# A helical minibinder against phosphoglycerate mutase

The starting design is a 65-residue, three-helix minibinder that lays its third helix along a largely hydrophobic surface of phosphoglycerate mutase from Ligilactobacillus. All structures and binding changes here come from computational modelling, and none is measured.

Target sequence: MGTIHFYIARHGQTRVNRLARLQGTTDSALTVRGLMNARSLGRRLANVRFNAIFASNLKRTQETADNIIQMNSFPDPPRFFLSDLREFDFGKYEEVRKRSLLPNALWTLGPIQILRTAFGHKHANGLVDLFDRMANDVRLESSEELSQRMRQTLEAIARVYQEGEPNILIVTHGLILSSFIESLGGNVPLLLVKNTDIVRIDYDQEKFMIVNSNSLEKKR

Starting binder: MSVYEEILRILDEIERTTDPEERQRKIDRLDELLKEVAKMPDDEEYNERYYGALLRIFMRYMDSV

Modelled complex:
């Protein structure tokens, strides 16, 4: 059994992203910039032979995956769409303008705690907790539930793709990816999981390892 | 130059910095500036700039979603 190489990307910019509105279960098409950035990522990955591609059940990840693999030098691999790769559901905050949330965040945490949460080692988990506290009358996913969906999905894929050293492309969302990285003890710097960012994560002997191919690394 | 302007400058530098040790030093500098902001007296002009900086930080924090 060899090492599995997960290539995990956040989908390209969408119209809802461009309008600076929250987008979890809400879906929208990629912008022209989103398409171009997905193709640019695809050119960077052109010489990677993928054994399979997994995206979430949301069209923005599927559209991103299509534009990535379109640039690949190898025959198209099988593609699968998995609901457990979907983004955090923001509930009543779906499509809300992000800047309009600042007063609620200030009421909930105060200004200094917002800054400390943003610069903490687990800022994605802090964001999940902020939404849960702001929503207080409706239960949202915990950060543990969110990261566990990702972990279990990758482990299931690993049980299927055990021969050689398979390369697997995953196209998912910002908050679920950041929460998963944090669950591995990784540090996701405040500004790095942008649309079409990619992380390499290897899986070997039932252990995930973040591969330092960018500025994402495990901190002590 | 104000503390708020330096905060904004350091956030931009952190985004552009790829070396982990250099980035950590800039994050440490930012933490020192945030501690200084916590000590500053209430000043309407600084409060407006501080709110602007906080909004920009909050919007970047929300960029992952």
């Amino acid at each position: 059994m060899g090492t599995i190489h997960f290539y995990i990307a956040r989908h390209g910019q969408t119209r809802v992203n461009r309008l600076a509105r929250l987008q979890g279960t809400t879906d929208s098409a990629l912008t022209v910039r989103g398409l171009m950035n997905a193709r640019s990522l695809g050119r960077r990955l052109a010489n990677v032979r993928f054994n399979a591609i997994f995206a979430s059940n949301l069209k923005r990840t599927q559209e991103t995956a299509d534009n990535i693999i379109q640039m690949n030098s190898f025959p198209d691999p099988p593609r699968f769409f998995l609901s457990d790769l979907r983004e955090f559901d923001f509930g009543k905050y779906e499509e809300v303008r992000k800047r309009s949330l600042l007063p609620n965040a200030l009421w909930t945490l105060g200004p200094i705690q917002i800054l400390r949460t943003a610069f903490g080692h687990k800022h994605a988990n802090g964001l999940v907790d902020l939404f849960d506290r702001m929503a207080n009358d409706v239960r949202l996913e915990s950060s543990e539930e969110l990261s566990q969906r990702m972990r279990q999905t990758l482990e299931a894929i690993a049980r299927v793709y055990q021969e050689g050293e398979p390369n697997i492309l995953i196209v998912t969302h910002g908050l679920i990816l950041s929460s998963f990285i944090e669950s591995l003890g990784g540090n996701v710097p405040l500004l790095l999981v942008k649309n079409t960012d990619i992380v390499r994560i290897d899986y070997d002997q039932e252990k995930f390892m973040i591969v330092n191919s960018n500025s994402l690394e495990k901190k002590r | 130059m104000s503390v708020y302007e330096e905060i904004l400058r350091i956030l931009d530098e952190i985004e552009r910095t790829t070396d982990p040790e250099e980035r950590q030093r800039k994050i440490d500098r930012l933490d020192e500036l945030l501690k200084e902001v916590a000590k500053m007296p209430d000043d309407e002009e600084y409060n407006e700039r501080y709110y602007g900086a906080l909004l920009r930080i909050f919007m970047r924090y929300m960029d992952s979603v």

The binder's helix 3 runs from the target's Pro111 past Leu102 to Leu127, ending near Arg10. Helices 1 and 2 add contacts around the target's Leu115 and Phe119. Each mutant is compared with the reference, the best design up to that point.

## The C-terminal half of helix 3

Ser64Trp replaces a binder serine whose backbone hydrogen-bonds to the target's Arg10. Scored against the target, the mutant shows about the same predicted affinity, so the reference stays. The tryptophan keeps that bond and reaches the target's Leu190, but the binder's Leu54 and Met62 lose contacts, which may cancel the gain.

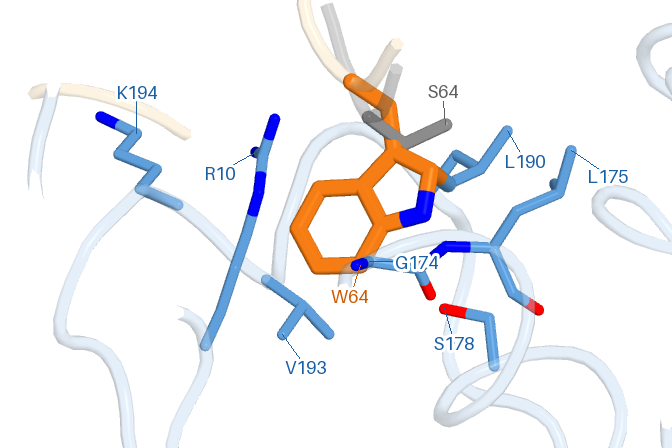
Ser64Trp near the target's Arg10 and Leu190, with the old side chain gray, the new one orange and target residues blue. Throughout, dashed lines are the polar contacts of just the one model drawn; the text goes by what most predictions agree on, which may be fewer bonds.

Tyr61Trp changes a ring that rests against the target's Thr117, Ala118, His123, Leu127 and Leu190 and hydrogen-bonds to the backbone of His123 and Leu127. With this swap, the binder likely ranks above the reference, and it takes over that role. Trp61 keeps the His123 bond and newly reaches the target's Leu109, Ile114 and Leu130. The broader indole probably fills this hydrophobic pocket more completely.

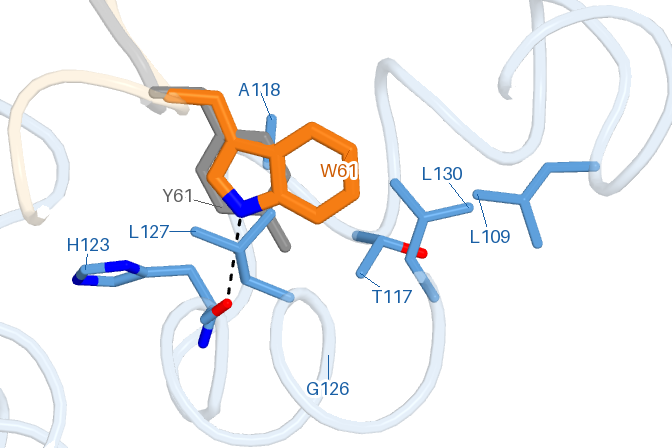
Tyr61Trp among the target's Leu109, Thr117, Ala118, His123, Leu127 and Leu130.

Arg60Ala shortens a binder residue that now has no steady target contact. Following the swap, the modelled complex is less stable. Alanine only grazes the target's Leu190 and Leu191, while the binder's Tyr4 and Ile7 leave the target's Leu115. The loss may be indirect, arising from those changes in helix 1.

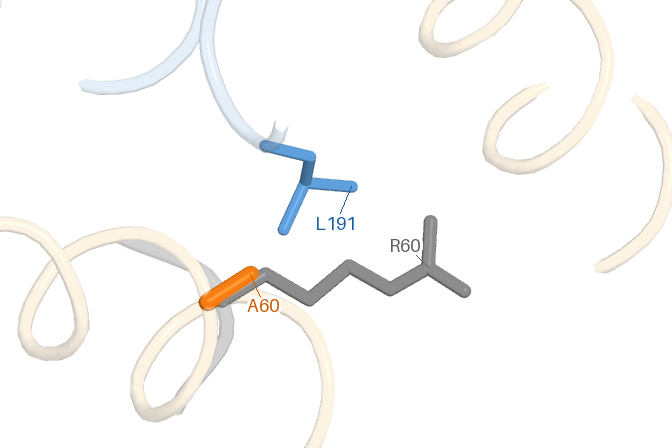
Arg60Ala beside the target's Leu191.

Phe58Leu alters a binder ring nestled against the target's Leu101, Leu102 and Ala105. The mutant's predicted affinity is far lower, and the model cannot place it with confidence. Leucine is hydrophobic too, so the site probably needs the size and flat face of an aromatic ring.

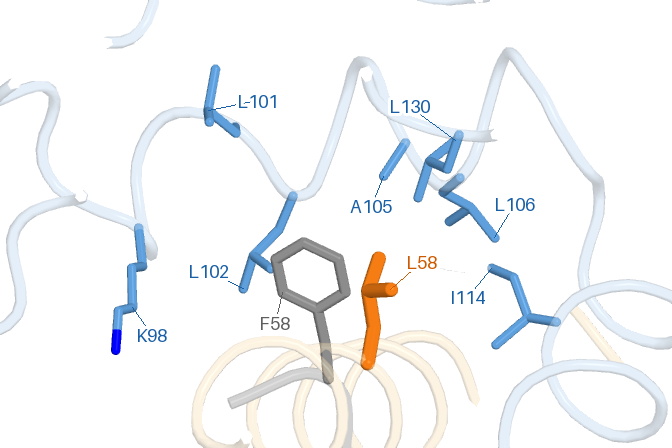
Phe58Leu with the target's Leu101, Leu102, Ala105 and Leu130.

Met59Tyr replaces a binder side chain lying along the target's Lys98 and Arg99. The change is predicted to hurt binding. Tyrosine touches the same residues, so the contacts offer little explanation, though flexible methionine may follow their long aliphatic stems better.

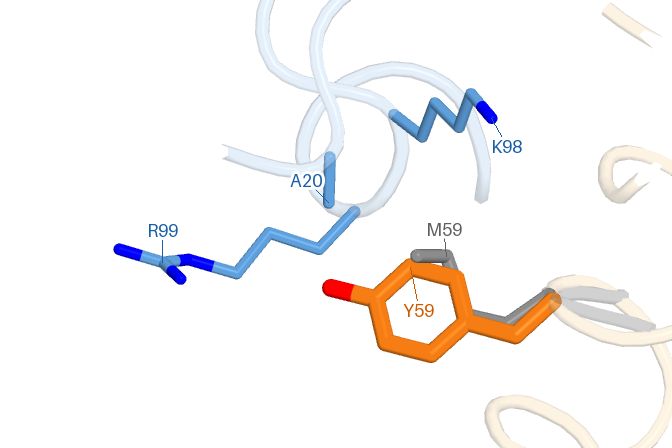
Met59Tyr beside the target's Ala20, Lys98 and Arg99.

## Helix 1 and the C-terminal tip

Tyr4Glu changes a helix 1 residue that leans on the target's Leu115. The computed result is a loss in affinity. Glutamate finds no steady partner, the binder shifts, and its Ile7 and Val37 also leave Leu115. In this pose, a charged group is probably a poor substitute for a ring covering a leucine.

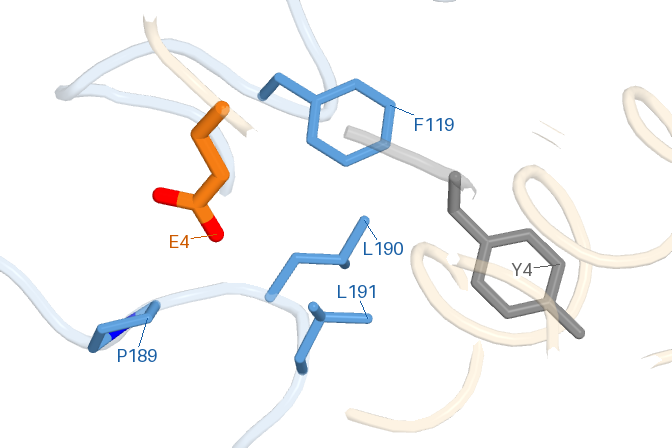
Tyr4Glu with the target's Phe119, Pro189, Leu190 and Leu191, the old binder laid onto the new pose.

Val65Phe enlarges the binder's terminal residue, which touches the target's Leu22, Phe90, Leu127 and Leu175 and hydrogen-bonds through its backbone to Lys98. This mutant likely ranks far above the reference and replaces it, carrying Trp61 along. Phe65 sits against the target's Leu127 and Leu175, its backbone now bonded to Arg10.

The whole binder also moves. Its Tyr4 and Ile7 lose their contacts, while Ile14 and Arg23 meet the target's Phe119 and Ile27 meets Leu115. The gain plausibly reflects both a ring between leucines and this new seating of helix 2.

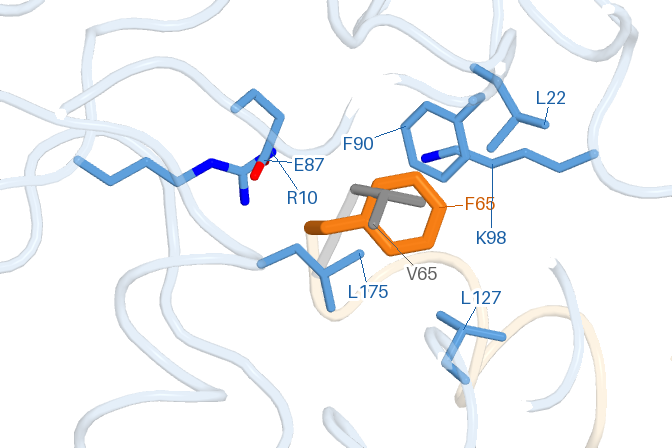
Val65Phe among the target's Arg10, Leu22, Phe90, Lys98, Leu127 and Leu175.

## Helix 2 and the length of helix 3

Pro20Gln swaps a residue in the binder's helix 2 that has no steady target contact. The complex is predicted to be far less stable. Glutamine just brushes the target's Lys218, and the pose shifts, undoing the contacts of the binder's Ile14, Arg23 and Ile27. Proline's rigidity may help position the start of this helix.

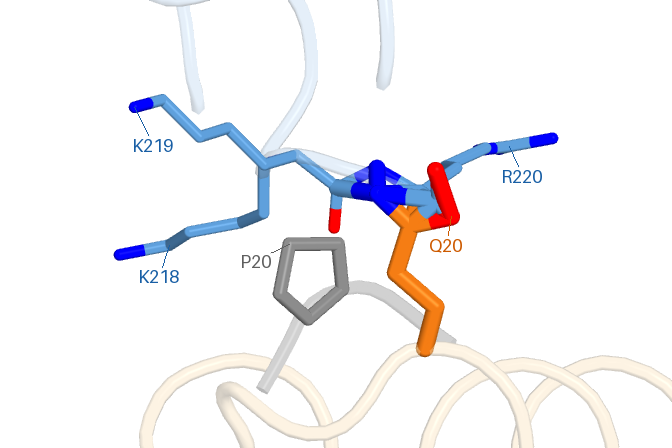
Pro20Gln near the target's Lys218, Lys219 and Arg220, the old binder laid onto the new pose.

In Ile14Tyr + Asp31Asn + Leu34Tyr + Leu54Met, the original binder residues touch the target's Phe119 (from Ile14), Ile112 (from Asp31 and Leu34) and Pro111 (from Leu54). Computed affinity is much lower. Met54 spreads onto the target's Leu102, Ile114 and Leu115, but Tyr14 and Asn31 lose steady contact and Tyr34 makes only glancing ones. Weaker packing from helices 1 and 2 may outweigh the methionine's reach, though no swap can be singled out.

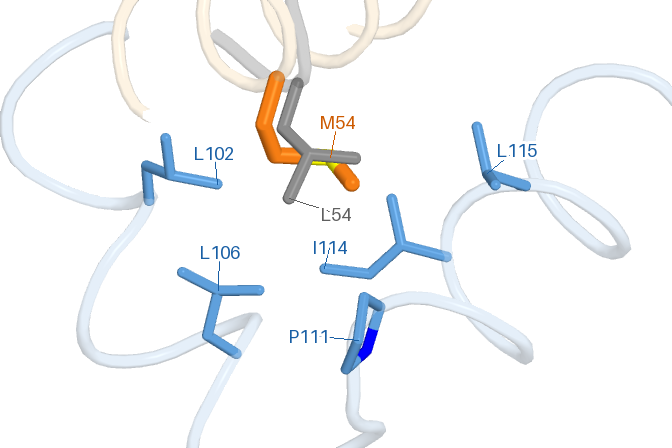
Leu54Met among the target's Leu102, Leu106, Pro111, Ile114 and Leu115.

Leu54Tyr + Leu55Ile + Asp63Thr + Phe65His spans helix 3 and the tip. The binder's leucines cover the target's Pro111, Arg99 and Leu102, Asp63 forms a salt bridge with Lys98, and Phe65 lies on Leu127 and Leu175. The combination is predicted to hurt binding badly, and no reliable pose emerges. Removing the acid and making the terminal ring more polar are both plausible causes.

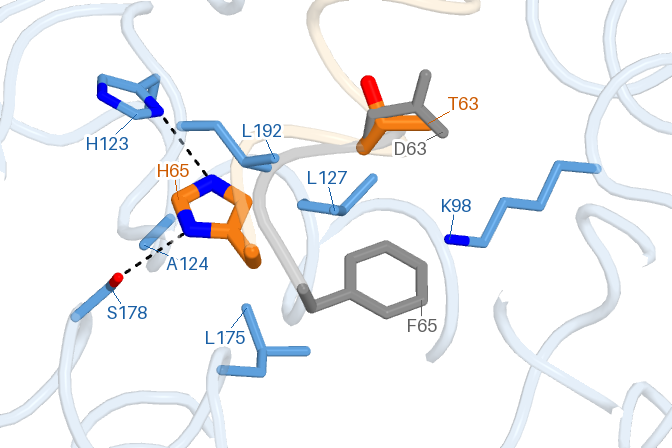
Phe65His and Asp63Thr with the target's Lys98, His123, Leu127 and Leu175.

Gly52Asp adds a charge at a helix 3 position with no steady target contact. The model predicts a loss in affinity. Aspartate finds no partner either, yet the binder shifts, bringing its Tyr4 and Ile7 back to the target as Ile14, Arg23 and Ile27 lose their hold. Local contacts do not explain the move.

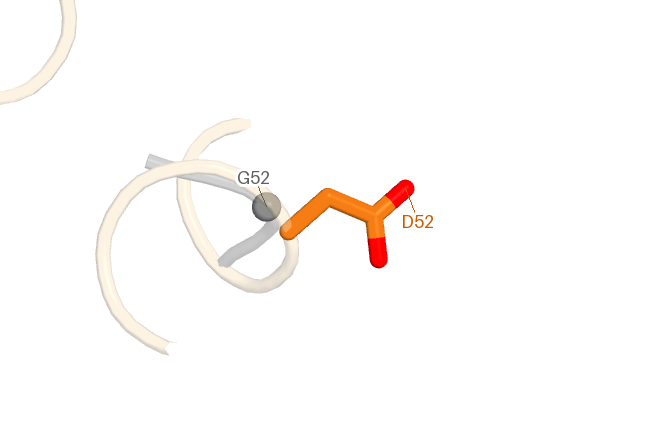
Gly52Asp, with no target residue close enough to be drawn.

Leu30Asn + Tyr51Phe + Ile57Gly + Phe65His changes binder residues that meet, respectively, the target's Ile112, its Leu102 and Leu106, its Leu115 and Phe119, and its Leu127 and Leu175. The mutant likely ranks far below the reference, and its placement is uncertain. Asparagine and glycine strip away hydrophobic surface, and glycine may loosen the helix. His65 again appears in a poorly ranked mutant, but is never tested alone.

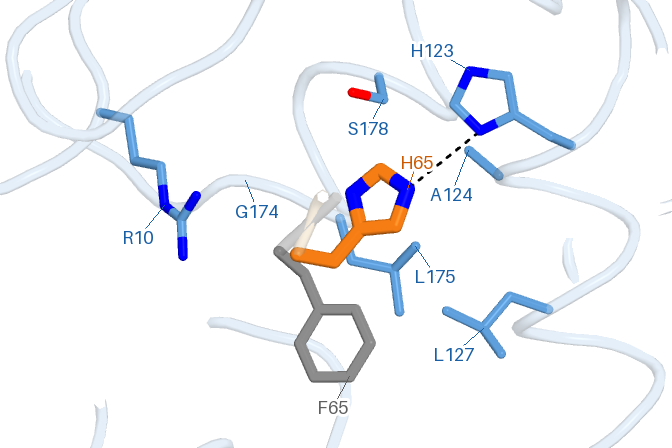
Phe65His near the target's Arg10, His123, Leu127 and Leu175.

In Ile14Val + Leu34Ile + Arg60Glu + Ser64Asp, the binder's Ile14 and Leu34 start out on the target's Phe119 and Ile112. Arg60 lies near the target's like-charged Arg220, and Ser64 skims Arg10, His123 and Leu191 to Val193. The modelled complex is much less stable, with no dependable pose. Two acids beside a largely hydrophobic patch may be costly, though the smaller swaps could contribute.

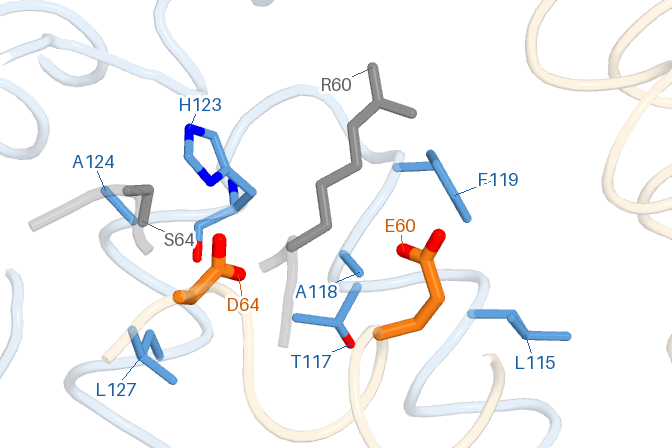
Ser64Asp and Arg60Glu with the target's Leu115, Phe119, His123 and Leu127, the mutant laid onto the earlier design's pose.

## Aromatic and polar side chains along the binding face

Tyr50Ala removes a binder ring that only grazes the target's Pro111. Predicted affinity is far lower. Alanine makes no steady contact, and the binder shifts, with its Ile14 and Arg23 leaving the target's Phe119 and Ile27 leaving Leu115. The tyrosine may brace the pose more than its light contact suggests.

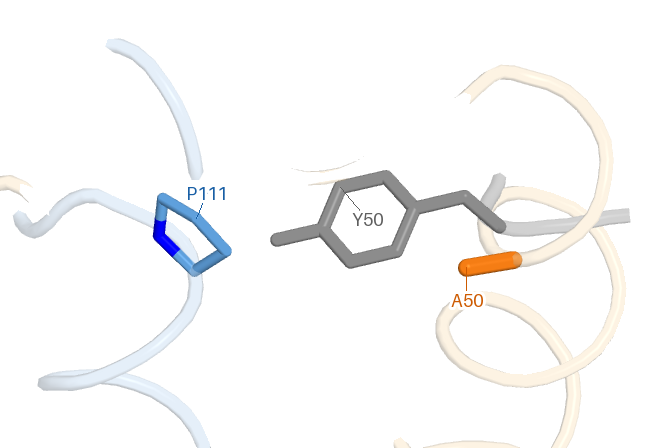
Tyr50Ala beside the target's Pro111.

Arg60Ala comes up again, now with Phe65 present and the binder's arginine close to the target's Arg220. The change is predicted to hurt binding severely. Alanine settles against the target's Leu191, but the pose shifts and the binder's Ile14, Arg23 and Ile27 contacts disappear. Any relief from charge repulsion seems outweighed, perhaps because a longer side chain here helps set the binder's angle.

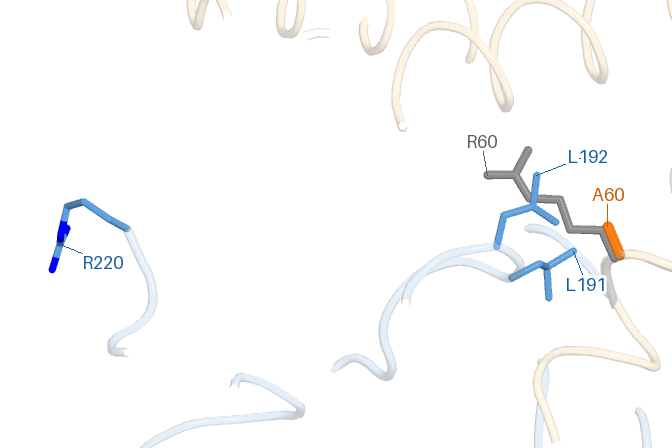
Arg60Ala with the target's Leu191, Leu192 and Arg220.

Trp61His shrinks the binder ring that contacts the target's Ile114, Thr117, Ala118, Leu127 and Leu130 and bonds to the His123 backbone. The computed outcome is a large loss in affinity, without a trustworthy pose. The modelled order of tryptophan, then tyrosine, then histidine suggests that this pocket rewards a large nonpolar ring surface.

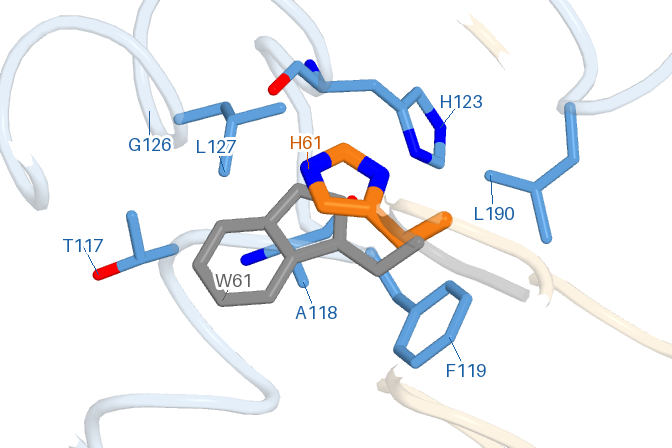
Trp61His among the target's Thr117, Ala118, His123, Leu127 and Leu190.

In Tyr4Arg + Arg23Gln + Phe58Trp + Arg60Gln, the binder's Tyr4 has by now no steady contact. Arg23 rests on the target's Phe119, Phe58 on Leu101, Leu102 and Ala105, and Arg60 lies near Arg220. With these swaps, the binder likely ranks above the reference and succeeds it.

Trp58 keeps the old ring's partners, reaches the target's Leu130 and hydrogen-bonds to the Lys98 backbone. Gln60 lies against the target's Leu190, retaining some length without the positive charge. Gln23 stays on Phe119, and Arg4 remains unengaged. The larger ring and reduced repulsion are plausible contributors, but no mutant separates the swaps.

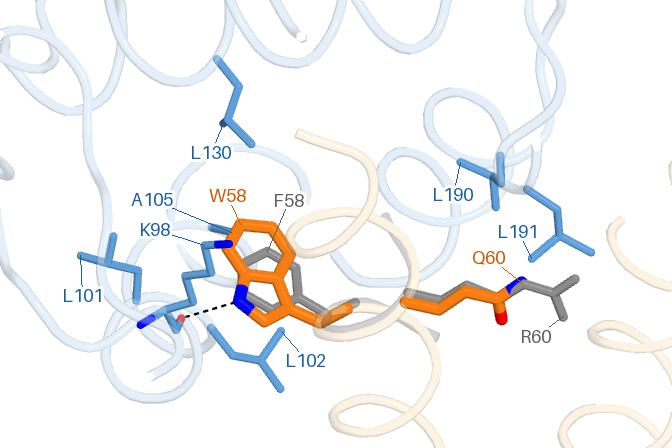
Phe58Trp and Arg60Gln with the target's Lys98, Leu101, Leu102, Ala105, Leu130 and Leu190.

## The interface as a whole

The best design is Tyr4Arg + Arg23Gln + Phe58Trp + Arg60Gln + Tyr61Trp + Val65Phe. It is predicted to bind far better than the start, with a confidently modelled interface.

Final binder: MSVREEILRILDEIERTTDPEEQQRKIDRLDELLKEVAKMPDDEEYNERYYGALLRIWMQWMDSF

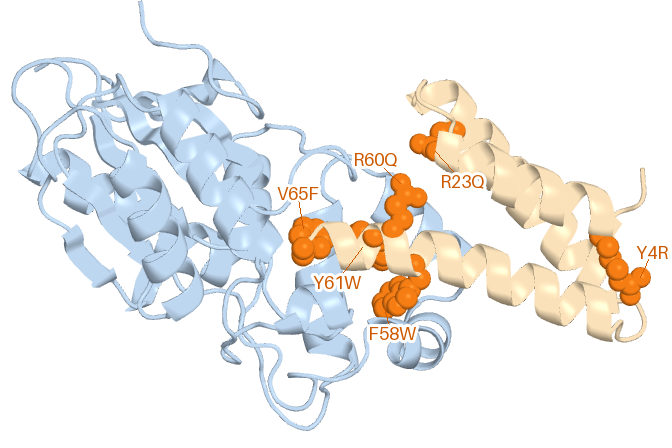
The final complex, with the target pale blue, the binder pale orange and side chains that differ from the start shown as orange spheres.

The predictions favor large aromatics at three binder positions: phenylalanine or tryptophan at 58 against the target's Leu101, Leu102 and Ala105, tryptophan at 61 between Ala118, Leu127 and Leu130, and phenylalanine at 65 against Leu127 and Leu175. Between them, the binder's Met59 and Met62 lie along the target's Lys98, and Asp63 pairs with its charge. Position 60 appears to suit a fairly long side chain such as glutamine.

The favored pose also puts the binder's hydrophobic Ile14, Ile27, Leu30, Leu34 and Ile57 across the target's Ile112, Leu115 and Phe119, with Gln24 and Asp28 bonding to Arg116. The models argue against smaller side chains at binder positions 58 and 61, alanine at 60, tyrosine at 59 and aspartate at 52. They also favor keeping the binder's Pro20 and Tyr50, which make little or no contact yet seem to hold the pose in place.